The target is the ribonuclease P protein component from Brevibacterium.

Target sequence: MLPARNRIRRPEDFKRIFRSGRKAGSQTLVVHADLDTAHAPRVGFIVSKAVGNAVTRNLVKRRLRAISAELIDQLRGDYVIRAHPKAAHSDYAELKDSVQTALQRIHADQRL

Starting minibinder sequence: MDEIIRLLRNLSKDALYDVQFFLYFYFYDDDDDDDVAAALRALLAGSGAAARVQRRIRRALRAASGDEAARLNYELQEVVDRLLDEYRRQQ

Structure prediction before any mutation:
């Protein structure tokens, strides 16, 4: 599970990350990033209400937290993962692939 | 919907980010930390032109049924995301 010290929780951190403009995604999810911060990596999570009821949204969120913990050594900065409705119909492996693909695109786009 | 989209197109980049935050967190919850969720929702207020558009959106969301409100919120998020992408392409 993703430890509390690696979670984005403060409104100002969410706003900073969104305003950085760095993002990549798919129909399943979008990852926003503010790269190369001076602290350990952190990840925040937003699951759209259109994903489903509270049980479904919490399952997706818990899966994304677990995925983020698995990938933490690949992260360098602050990230927010936003889940779209299709995430409700994705299994764990598909969600992980979506996150990894978004990270590869974000990290490859260093010239921005 | 068309009226809201027209209003969104007239907003500055900074106002669009305020509306983006509003839309992302309007229905936000967190089963592990209700205090964080409540604090984030408490900060949804915008000012100026953003506040006017937010009030119009809030009215539409409250008038819609639960599933329709969720869908409208998501569709408006996509509109705002596209408008912000347009601004970023202008560098």
């Amino acid at each position: 599970m993703l430890p509390a010290r690696n979670r984005i929780r403060r409104p100002e951190d969410f706003k900073r990350i969104f305003r950085s403009g760095r993002k990549a995604g798919s129909q399943t999810l979008v990852v926003h990033a503010d790269l190369d911060t001076a602290h350990a990596p952190r990840v925040g999570f937003i699951v759209s209400k259109a994903v489903g009821n509270a049980v479904t949204r919490n399952l997706v969120k818990r899966r994304l937290r677990a995925i983020s913990a698995e990938l933490i050594d690949q992260l360098r900065g602050d990230y927010v993962i936003r889940a779209h409705p299709k995430a409700a119909h994705s299994d764990y492996a598909e969600l992980k692939d979506s996150v990894q693909t978004a990270l590869q695109r974000i990290h490859a786009d260093q010239r921005l | 919907m068309d009226e809201i989209i027209r209003l969104l197109r007239n907003l500055s980049k900074d106002a669009l980010y305020d509306v983006q935050f509003f839309l992302y967190f309007y229905f936000y919850d967190d089963d592990d930390d209700d205090d964080v969720a409540a604090a984030l929702r408490a900060l949804l207020a915008g000012s100026g032109a953003a506040a006017r558009v937010q009030r119009r959106i809030r009215r539409a969301l409250r008038a819609a049924s639960g599933d329709e409100a969720a869908r409208l919120n998501y569709e408006l998020q996509e509109v705002v995301d596209r408008l912000l992408d347009e601004y970023r392409r202008q560098q």

All structures here are computed, so read every effect on binding as a prediction rather than a measurement.

## Mutant 1: Q20L

Does Q20L make the binder–target association less stable?

Prediction: Yes, much less stable. The binder's Gln20, in helix 2, only grazes target Phe18, and leucine finds no lasting partner. Next door, binder Phe21 trades target Pro11 for Phe14, while binder Ala70 loses target Lys49. A more hydrophobic side chain may disturb how the helix sits without adding any useful packing. The starting design stays.

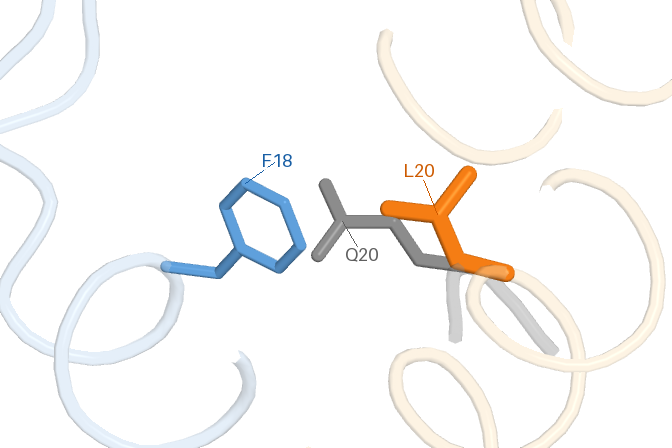
Q20L beside target Phe18, with the old side chain in gray, the new one in orange and target residues in blue. Only one of the repeated predictions is pictured each time, with dashes for its possible hydrogen bonds; the text goes by what most predictions agree on, which may be fewer bonds.

## Mutant 2: R9K/L40A/R62E

Does R9K/L40A/R62E improve complementarity at the interface?

Prediction: No, binding worsens. Binder positions 9 and 62 make no persistent contact with the target before or after. In helix 3, binder Ala40 still reaches target Pro11, as leucine did, and binder Gln77 gains a hydrogen bond to target Arg82. Alanine's smaller surface could be the cost, but the three mutations cannot be separated here. None is kept.

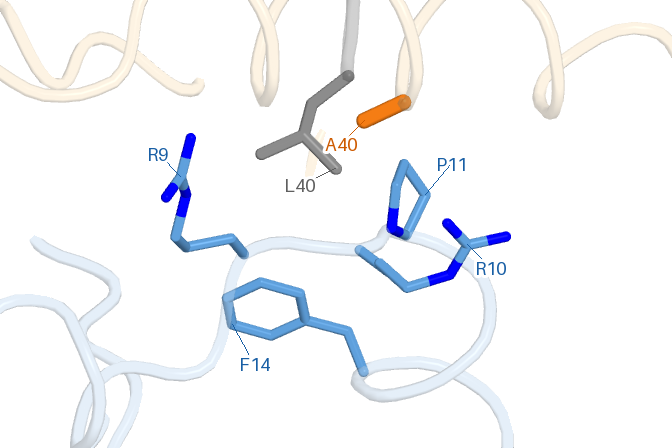
L40A near target Arg9, Arg10, Pro11 and Phe14.

## Mutant 3: L40A

Does L40A on its own help or harm binding?

Prediction: It harms binding badly. This time binder Ala40 loses target Pro11 and the pose shifts. Binder Phe21 also leaves Pro11, and binder Tyr24 leaves target Ile46. New salt bridges to target Arg9 and Arg65 do not compensate. Leucine's bulk probably helps seat the binder, though the contacts don't explain why the previous mutant suffers less. Leu40 stays.

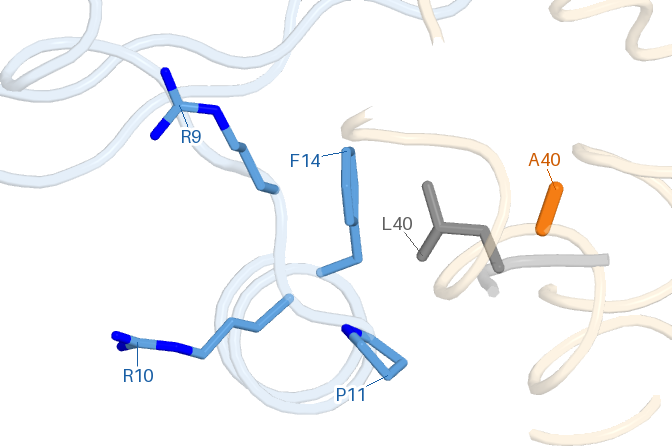
L40A alone, with target Arg9, Arg10, Pro11 and Phe14.

## Mutant 4: Q20Y/L43V/Y74P

Is the association less stable with Q20Y/L43V/Y74P?

Prediction: Yes, far less. The model cannot place this binder reliably, so its contacts are unknown. Beforehand, binder Leu43 rests against target Pro11, and binder Tyr74 touches target Ala50, His84 and Pro85, hydrogen bonding to the histidine. Proline removes that ring and tends to break helices, but any of the mutations could be responsible. All are dropped.

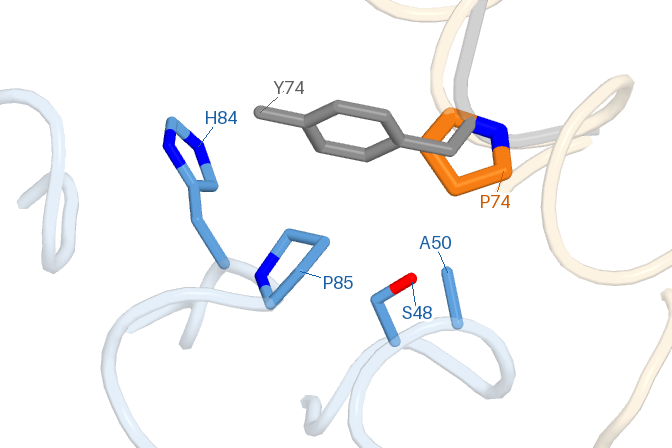
Y74P laid onto the earlier design's pose, near target Ser48, Ala50, His84 and Pro85.

## Mutant 5: Q20Y

Does Q20Y alone give a better fit to the target?

Prediction: No, binding becomes much worse. Again no reliable pose emerges, so this mutation is enough to cause that problem. Binder Gln20 hardly meets target Phe18, yet both leucine and tyrosine fare badly in its place. The position may need a flexible polar side chain, and glutamine stays.

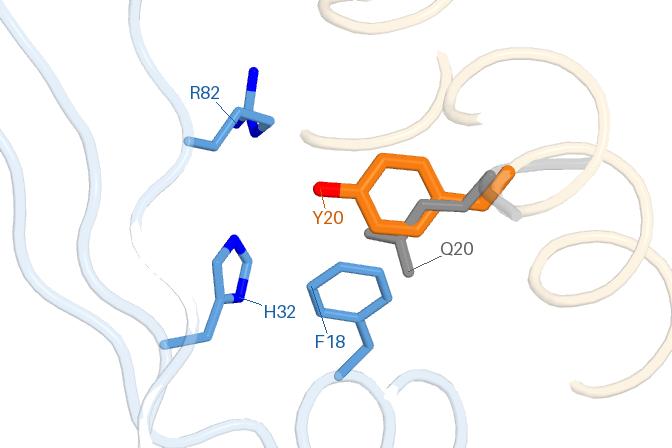
Q20Y with target Phe18, His32 and Arg82.

## Mutant 6: Y24F/Y74L

Does Y24F/Y74L help or harm the binder?

Prediction: It harms binding considerably. Binder Phe24 keeps tyrosine's packing against target Phe18, Ile46 and Arg82 and adds His32, but has no hydroxyl to bond with Arg82. Binder Leu74 retains only target Pro85, giving up Ala50 and the His84 hydrogen bond. Binder Asp81 also swaps target Arg82 for Lys23. These sites seem to want polar groups as well as bulk, and both tyrosines stay.

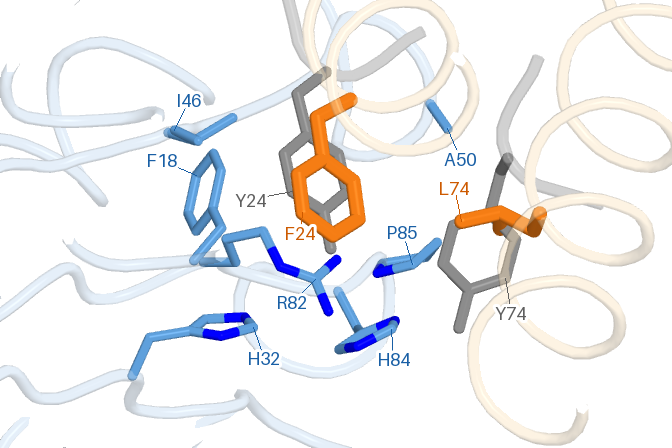
Y24F and Y74L among target Phe18, Ile46, Arg82, His84 and Pro85.

## Mutant 7: Y17A/E78Q/D81E

Does Y17A/E78Q/D81E destabilize the complex?

Prediction: Yes, substantially. Binder Ala17 still touches target Arg19, but offers no ring to lie against it, and binder Asp14 loses its salt bridge to that arginine. Binder Gln78 gives up glutamate's faint contact with target His84. Although binder Glu81 reaches both target Lys23 and Arg82, a looser hold on Arg19 may outweigh that gain. The set is discarded.

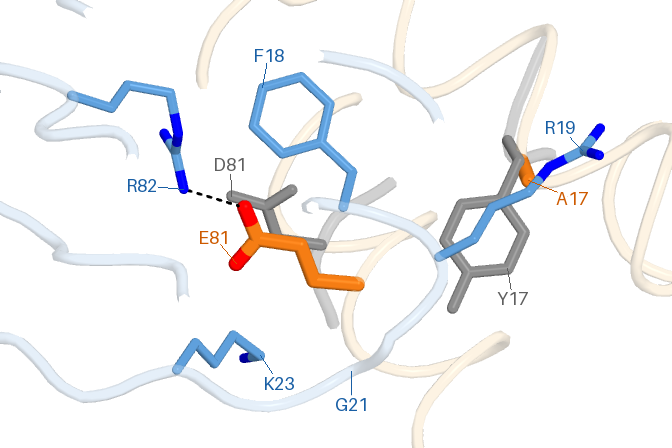
Y17A and D81E with target Arg19, Lys23 and Arg82.

## Mutant 8: F21H/D85E

Does F21H/D85E make the two surfaces more complementary?

Prediction: No, binding worsens sharply. Binder Phe21 spans target Pro11, Lys15 and Phe18, whereas the smaller, more polar histidine misses Pro11. In helix 5, binder Asp85's salt bridge to target Lys23 fades to a glancing contact with glutamate, despite the unchanged charge. Either loss could matter, and neither mutation is kept.

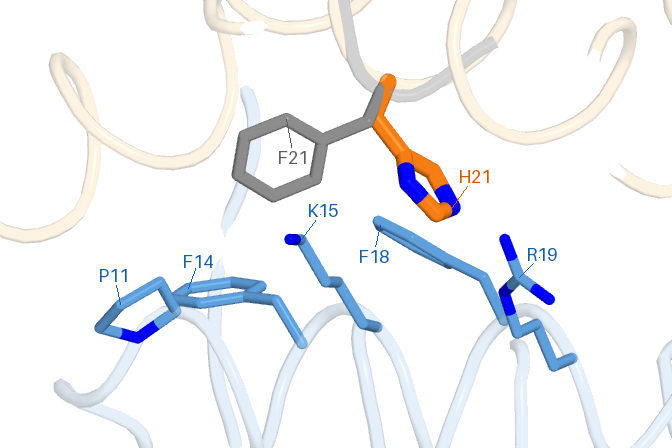
F21H facing target Pro11, Lys15 and Phe18.

## Mutant 9: D32S

Put plainly, does D32S help or harm?

Prediction: It harms binding a great deal. Binder Asp32 sits in an acidic loop and pairs with target Arg65. Serine, short and neutral, holds on to nothing. Binder Asp29 picks up a salt bridge to target Lys49 while binder Ala70 loses that lysine. This single mutation suggests that negative charge at position 32 matters, and serine is rejected.

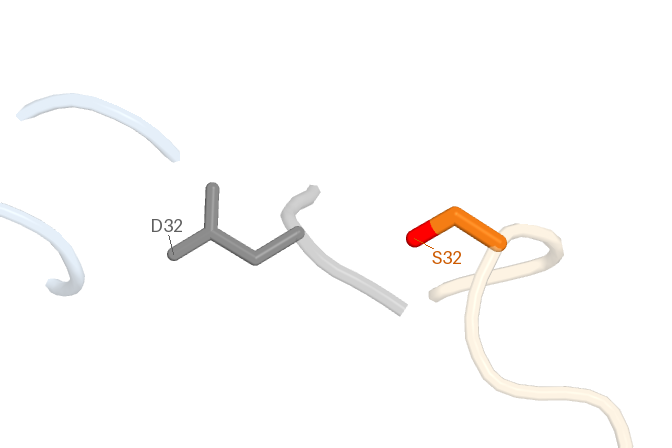
D32S with the old binder laid onto the new pose, where no target residue is close enough to draw.

## Mutant 10: D14N/Y28L/A70K

Does D14N/Y28L/A70K make the association less stable?

Prediction: Yes, by a wide margin. Neutral Asn14 cannot maintain the binder's salt bridge to target Arg19. Binder Leu28 only skims the target, as tyrosine did. Binder Lys70 keeps target Ala50 but loses Lys49, which would tend to repel it. Removing an acid and adding a base plausibly suits this positively charged target poorly. The starting design remains the best design so far.

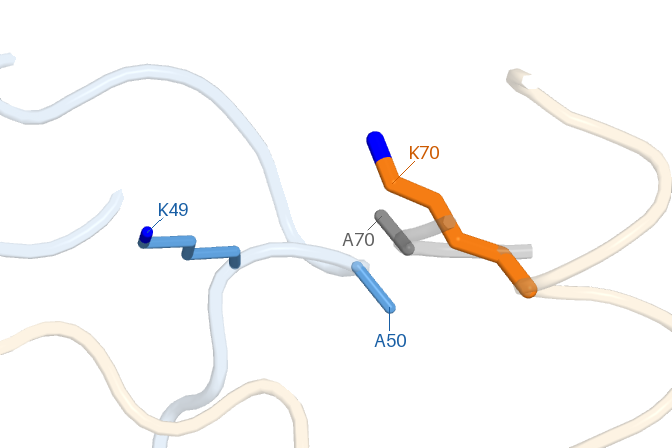
A70K beside target Lys49 and Ala50.

## Mutant 11: D32E/D35E

Does D32E/D35E improve complementarity with the target?

Prediction: Yes, binding improves. Binder Glu32 keeps the salt bridge to target Arg65 and adds one to target Arg7. Glutamate carries aspartate's charge on a longer arm, which probably lets it reach both. Binder position 35 has no lasting target contact either way, though an indirect contribution is possible. Both mutations are carried forward in the best design so far.

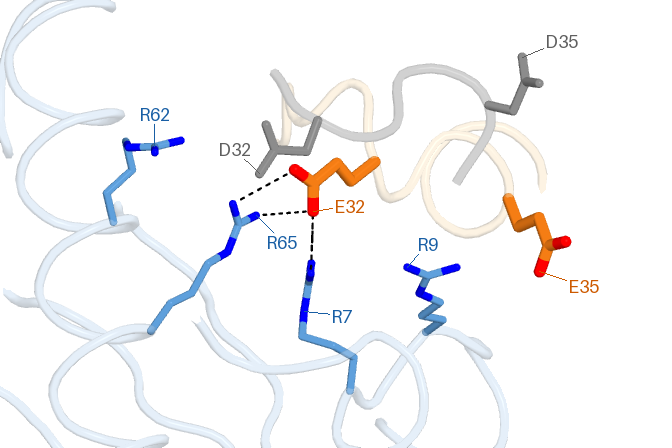
D32E and D35E with target Arg7, Arg9, Arg62 and Arg65.

## Mutant 12: F27W/A70Y/Y74S

Is F27W/A70Y/Y74S a help or a hindrance?

Prediction: A major hindrance to binding. Binder Trp27 stays against target Lys49 and adds a backbone hydrogen bond. Binder Tyr70 trades Lys49 for target Pro85, but binder Ser74 loses both His84 and Pro85. Binder Tyr24 also loses target Ile46 and its hydrogen bond to Arg82. A ring at position 70 apparently cannot replace the one at 74 in this combination, which is dropped.

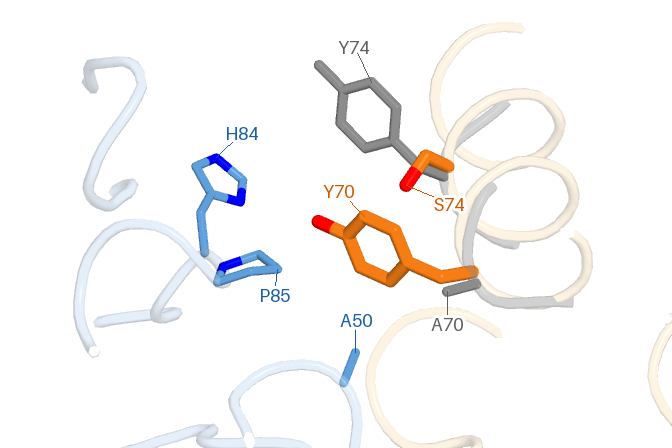
A70Y and Y74S near target Ala50, His84 and Pro85, with the old binder laid onto the new pose.

## Mutant 13: F21Q/D29F

Does F21Q/D29F loosen the association?

Prediction: Yes, greatly. Binder Gln21 touches target Lys15 and Phe18 but, like histidine earlier, misses Pro11. In the loop, binder Asp29 lies loosely near target Arg57 and Lys61, while phenylalanine settles against target Asn58 instead. The pair removes a ring from a hydrophobic patch and an acid from a basic one, and either could hurt. Neither is kept.

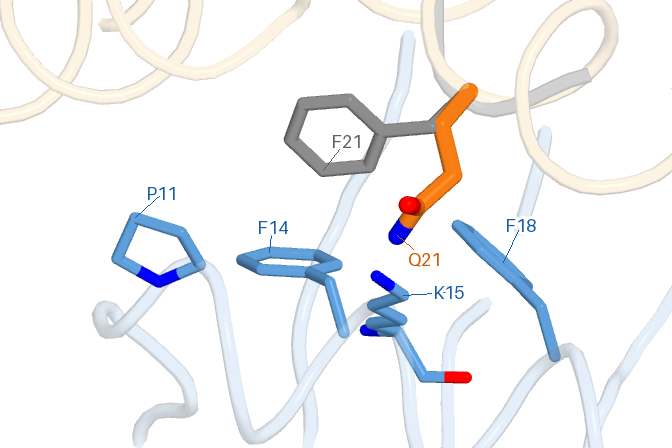
F21Q with target Pro11, Phe14, Lys15 and Phe18.

## Mutant 14: F21L/F25W

Does the interface fit better with F21L/F25W?

Prediction: No, binding is far worse. Binder Leu21 also contacts target Lys15 and Phe18 without reaching Pro11, so hydrophobicity alone may be insufficient. Binder Trp25 keeps target Phe14 and Ile46 but loses Phe18, and binder Tyr74 loses its hydrogen bond to target His84. The patch seems sensitive to shape, and both phenylalanines stay.

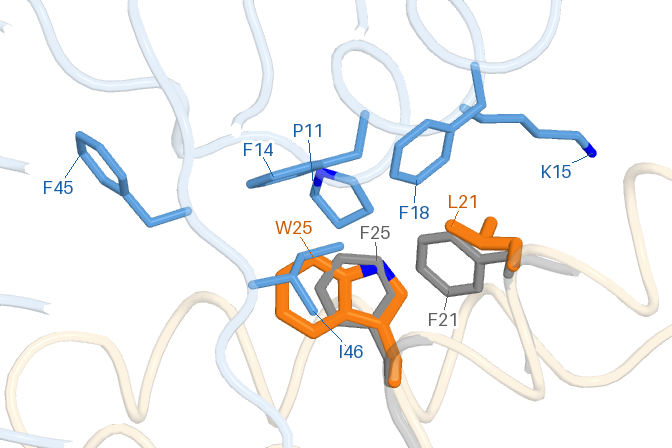
F21L and F25W against target Pro11, Phe14, Lys15, Phe18 and Ile46.

## Mutant 15: D18E/F27M

Does D18E/F27M help or harm binding?

Prediction: It harms binding. Binder Asp18's salt bridge to target Arg19 dwindles to a slight touch with glutamate. Binder Met27 lies against target Lys49 as phenylalanine did, though with a flexible chain in place of a flat ring. Binder Tyr74 gains target Ala50. The contacts do not establish which mutation is costly, and the pair is set aside.

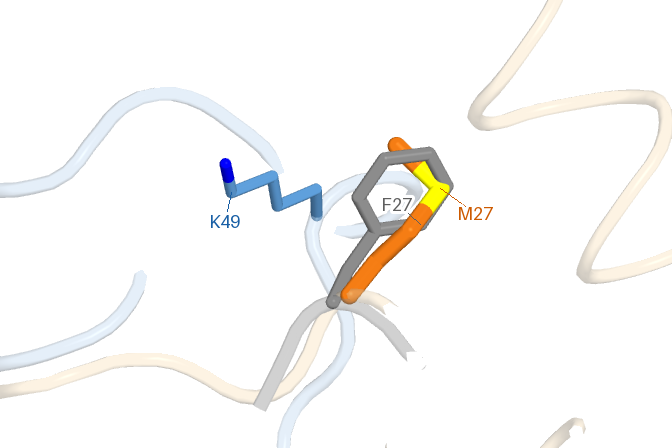
F27M beside target Lys49.

## Mutant 16: Y17M/Y24F

Does Y17M/Y24F make the complex less stable?

Prediction: Yes, much less. Binder Met17 maintains contact with target Arg19. Binder Phe24 preserves its packing but loses the hydrogen bond to target Arg82, and binder Asp81 moves from Arg82 to Lys23. Both changes also appear in mutant 6, suggesting that the hydroxyl helps organize this site, although Y24F is not isolated in either. The tyrosines stay.

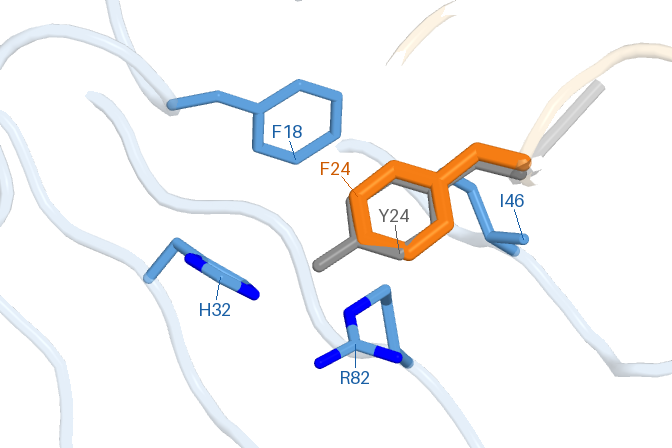
Y24F with target Phe18, His32, Ile46 and Arg82.

## Mutant 17: D18E/G66E/Q77S

Does D18E/G66E/Q77S improve complementarity at the interface?

Prediction: Yes, binding improves. Binder Glu66 forms a salt bridge with target Lys49, where glycine offered nothing. Binder Ser77 turns glutamine's marginal contact with target Arg82 into a hydrogen bond, and binder Glu78 also pairs with Arg82. Binder Glu18 again only brushes target Arg19, so the gain more likely comes from helix 5. All three mutations join the best design so far.

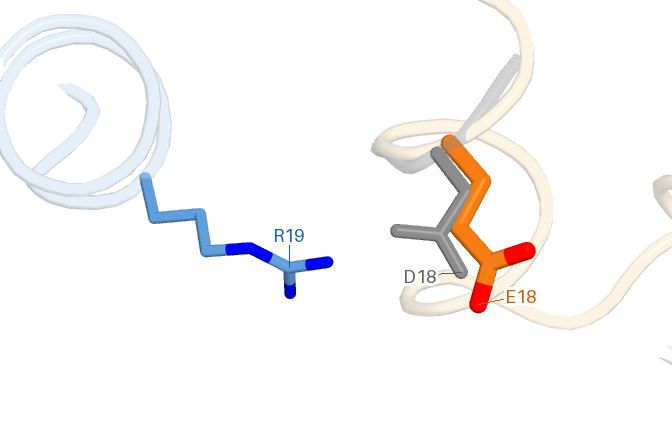
D18E beside target Arg19.

## Mutant 18: V36A

Does V36A help or harm the binder's hold on the target?

Prediction: It helps. Binder Val36 rests against target Arg9, which alanine scarcely reaches. Binder Ser77 and Glu78 lose their links to target Arg82, and binder Tyr74 loses target Ala50, so the contacts don't explain the gain. Alanine favors helices more than valine does and may steady helix 3. V36A is carried forward.

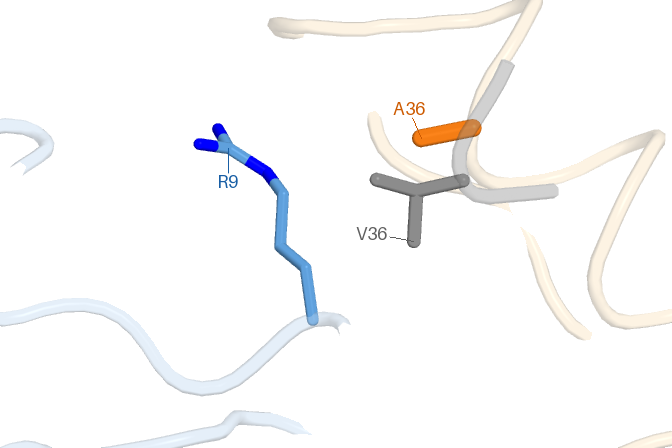
V36A beside target Arg9.

## Mutant 19: F21H/L43F/Y74L

Does F21H/L43F/Y74L make the association less stable?

Prediction: Yes, stability falls. Binder His21 keeps target Lys15 but loses Pro11, while binder Phe43 covers both, perhaps partly compensating. Binder Leu74 holds target Pro85 but gives up His84 and its hydrogen bond. Binder Asp29 also loses a salt bridge to target Lys61. These mutations are not kept.

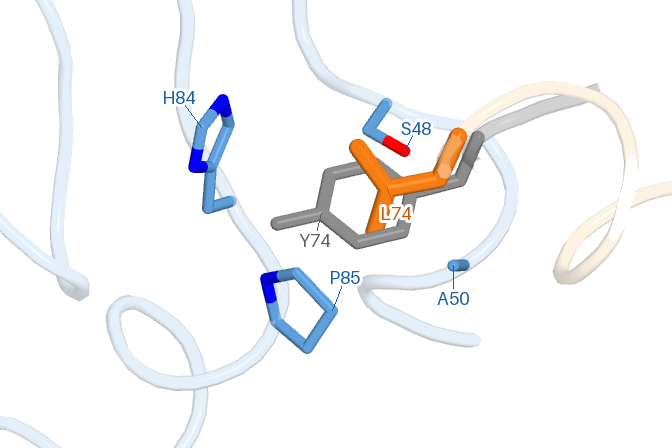
Y74L near target Ser48, Ala50, His84 and Pro85.

## What this target wants from a binder

The best design overall is mutant 18, which carries D18E/D32E/D35E/V36A/G66E/Q77S and is predicted to bind far better than the starting design, with a confidently modeled interface.

Final sequence: MDEIIRLLRNLSKDALYEVQFFLYFYFYDDDEDDEAAAALRALLAGSGAAARVQRRIRRALRAASEDEAARLNYELSEVVDRLLDEYRRQQ

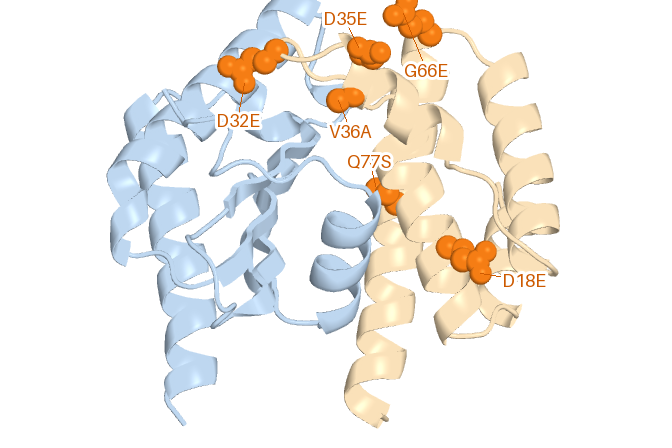
The final complex, with the target in pale blue, the binder in pale orange and side chains that differ from the start as orange spheres.

The predictions favor a closely fitted hydrophobic center. Binder Phe21, Phe25, Leu40 and Leu43 cover the patch formed by target Pro11, Phe14, Lys15, Phe18 and Ile46. Binder Tyr24 and Tyr74 combine ring packing with hydrogen bonds to target Arg82 and His84, respectively. Every mutant replacing Phe21 or either of these tyrosines fares worse, though always alongside other mutations.

Around that center, the predictions favor acids facing the target's basic residues. The binder loop from Asp29 to Glu32 engages target Arg7, Arg9, Arg57, Lys61 and Arg65, with glutamate the favored residue at 32. Binder Asp14, Glu66, Asp81 and Asp85 pair with target Arg19, Lys49, Arg82 and Lys23, respectively. Binder Tyr17 lies along target Arg19, and binder Phe27 and Ala70 along target Lys49.

The clearest changes to avoid in the binder, each unfavorable on its own in the models, are shrinking Leu40 to alanine, removing the charge at 32, and replacing Gln20 with leucine or tyrosine. Alanine is favored over valine at 36 despite touching the target less, so extra contacts alone are a poor guide to predicted binding.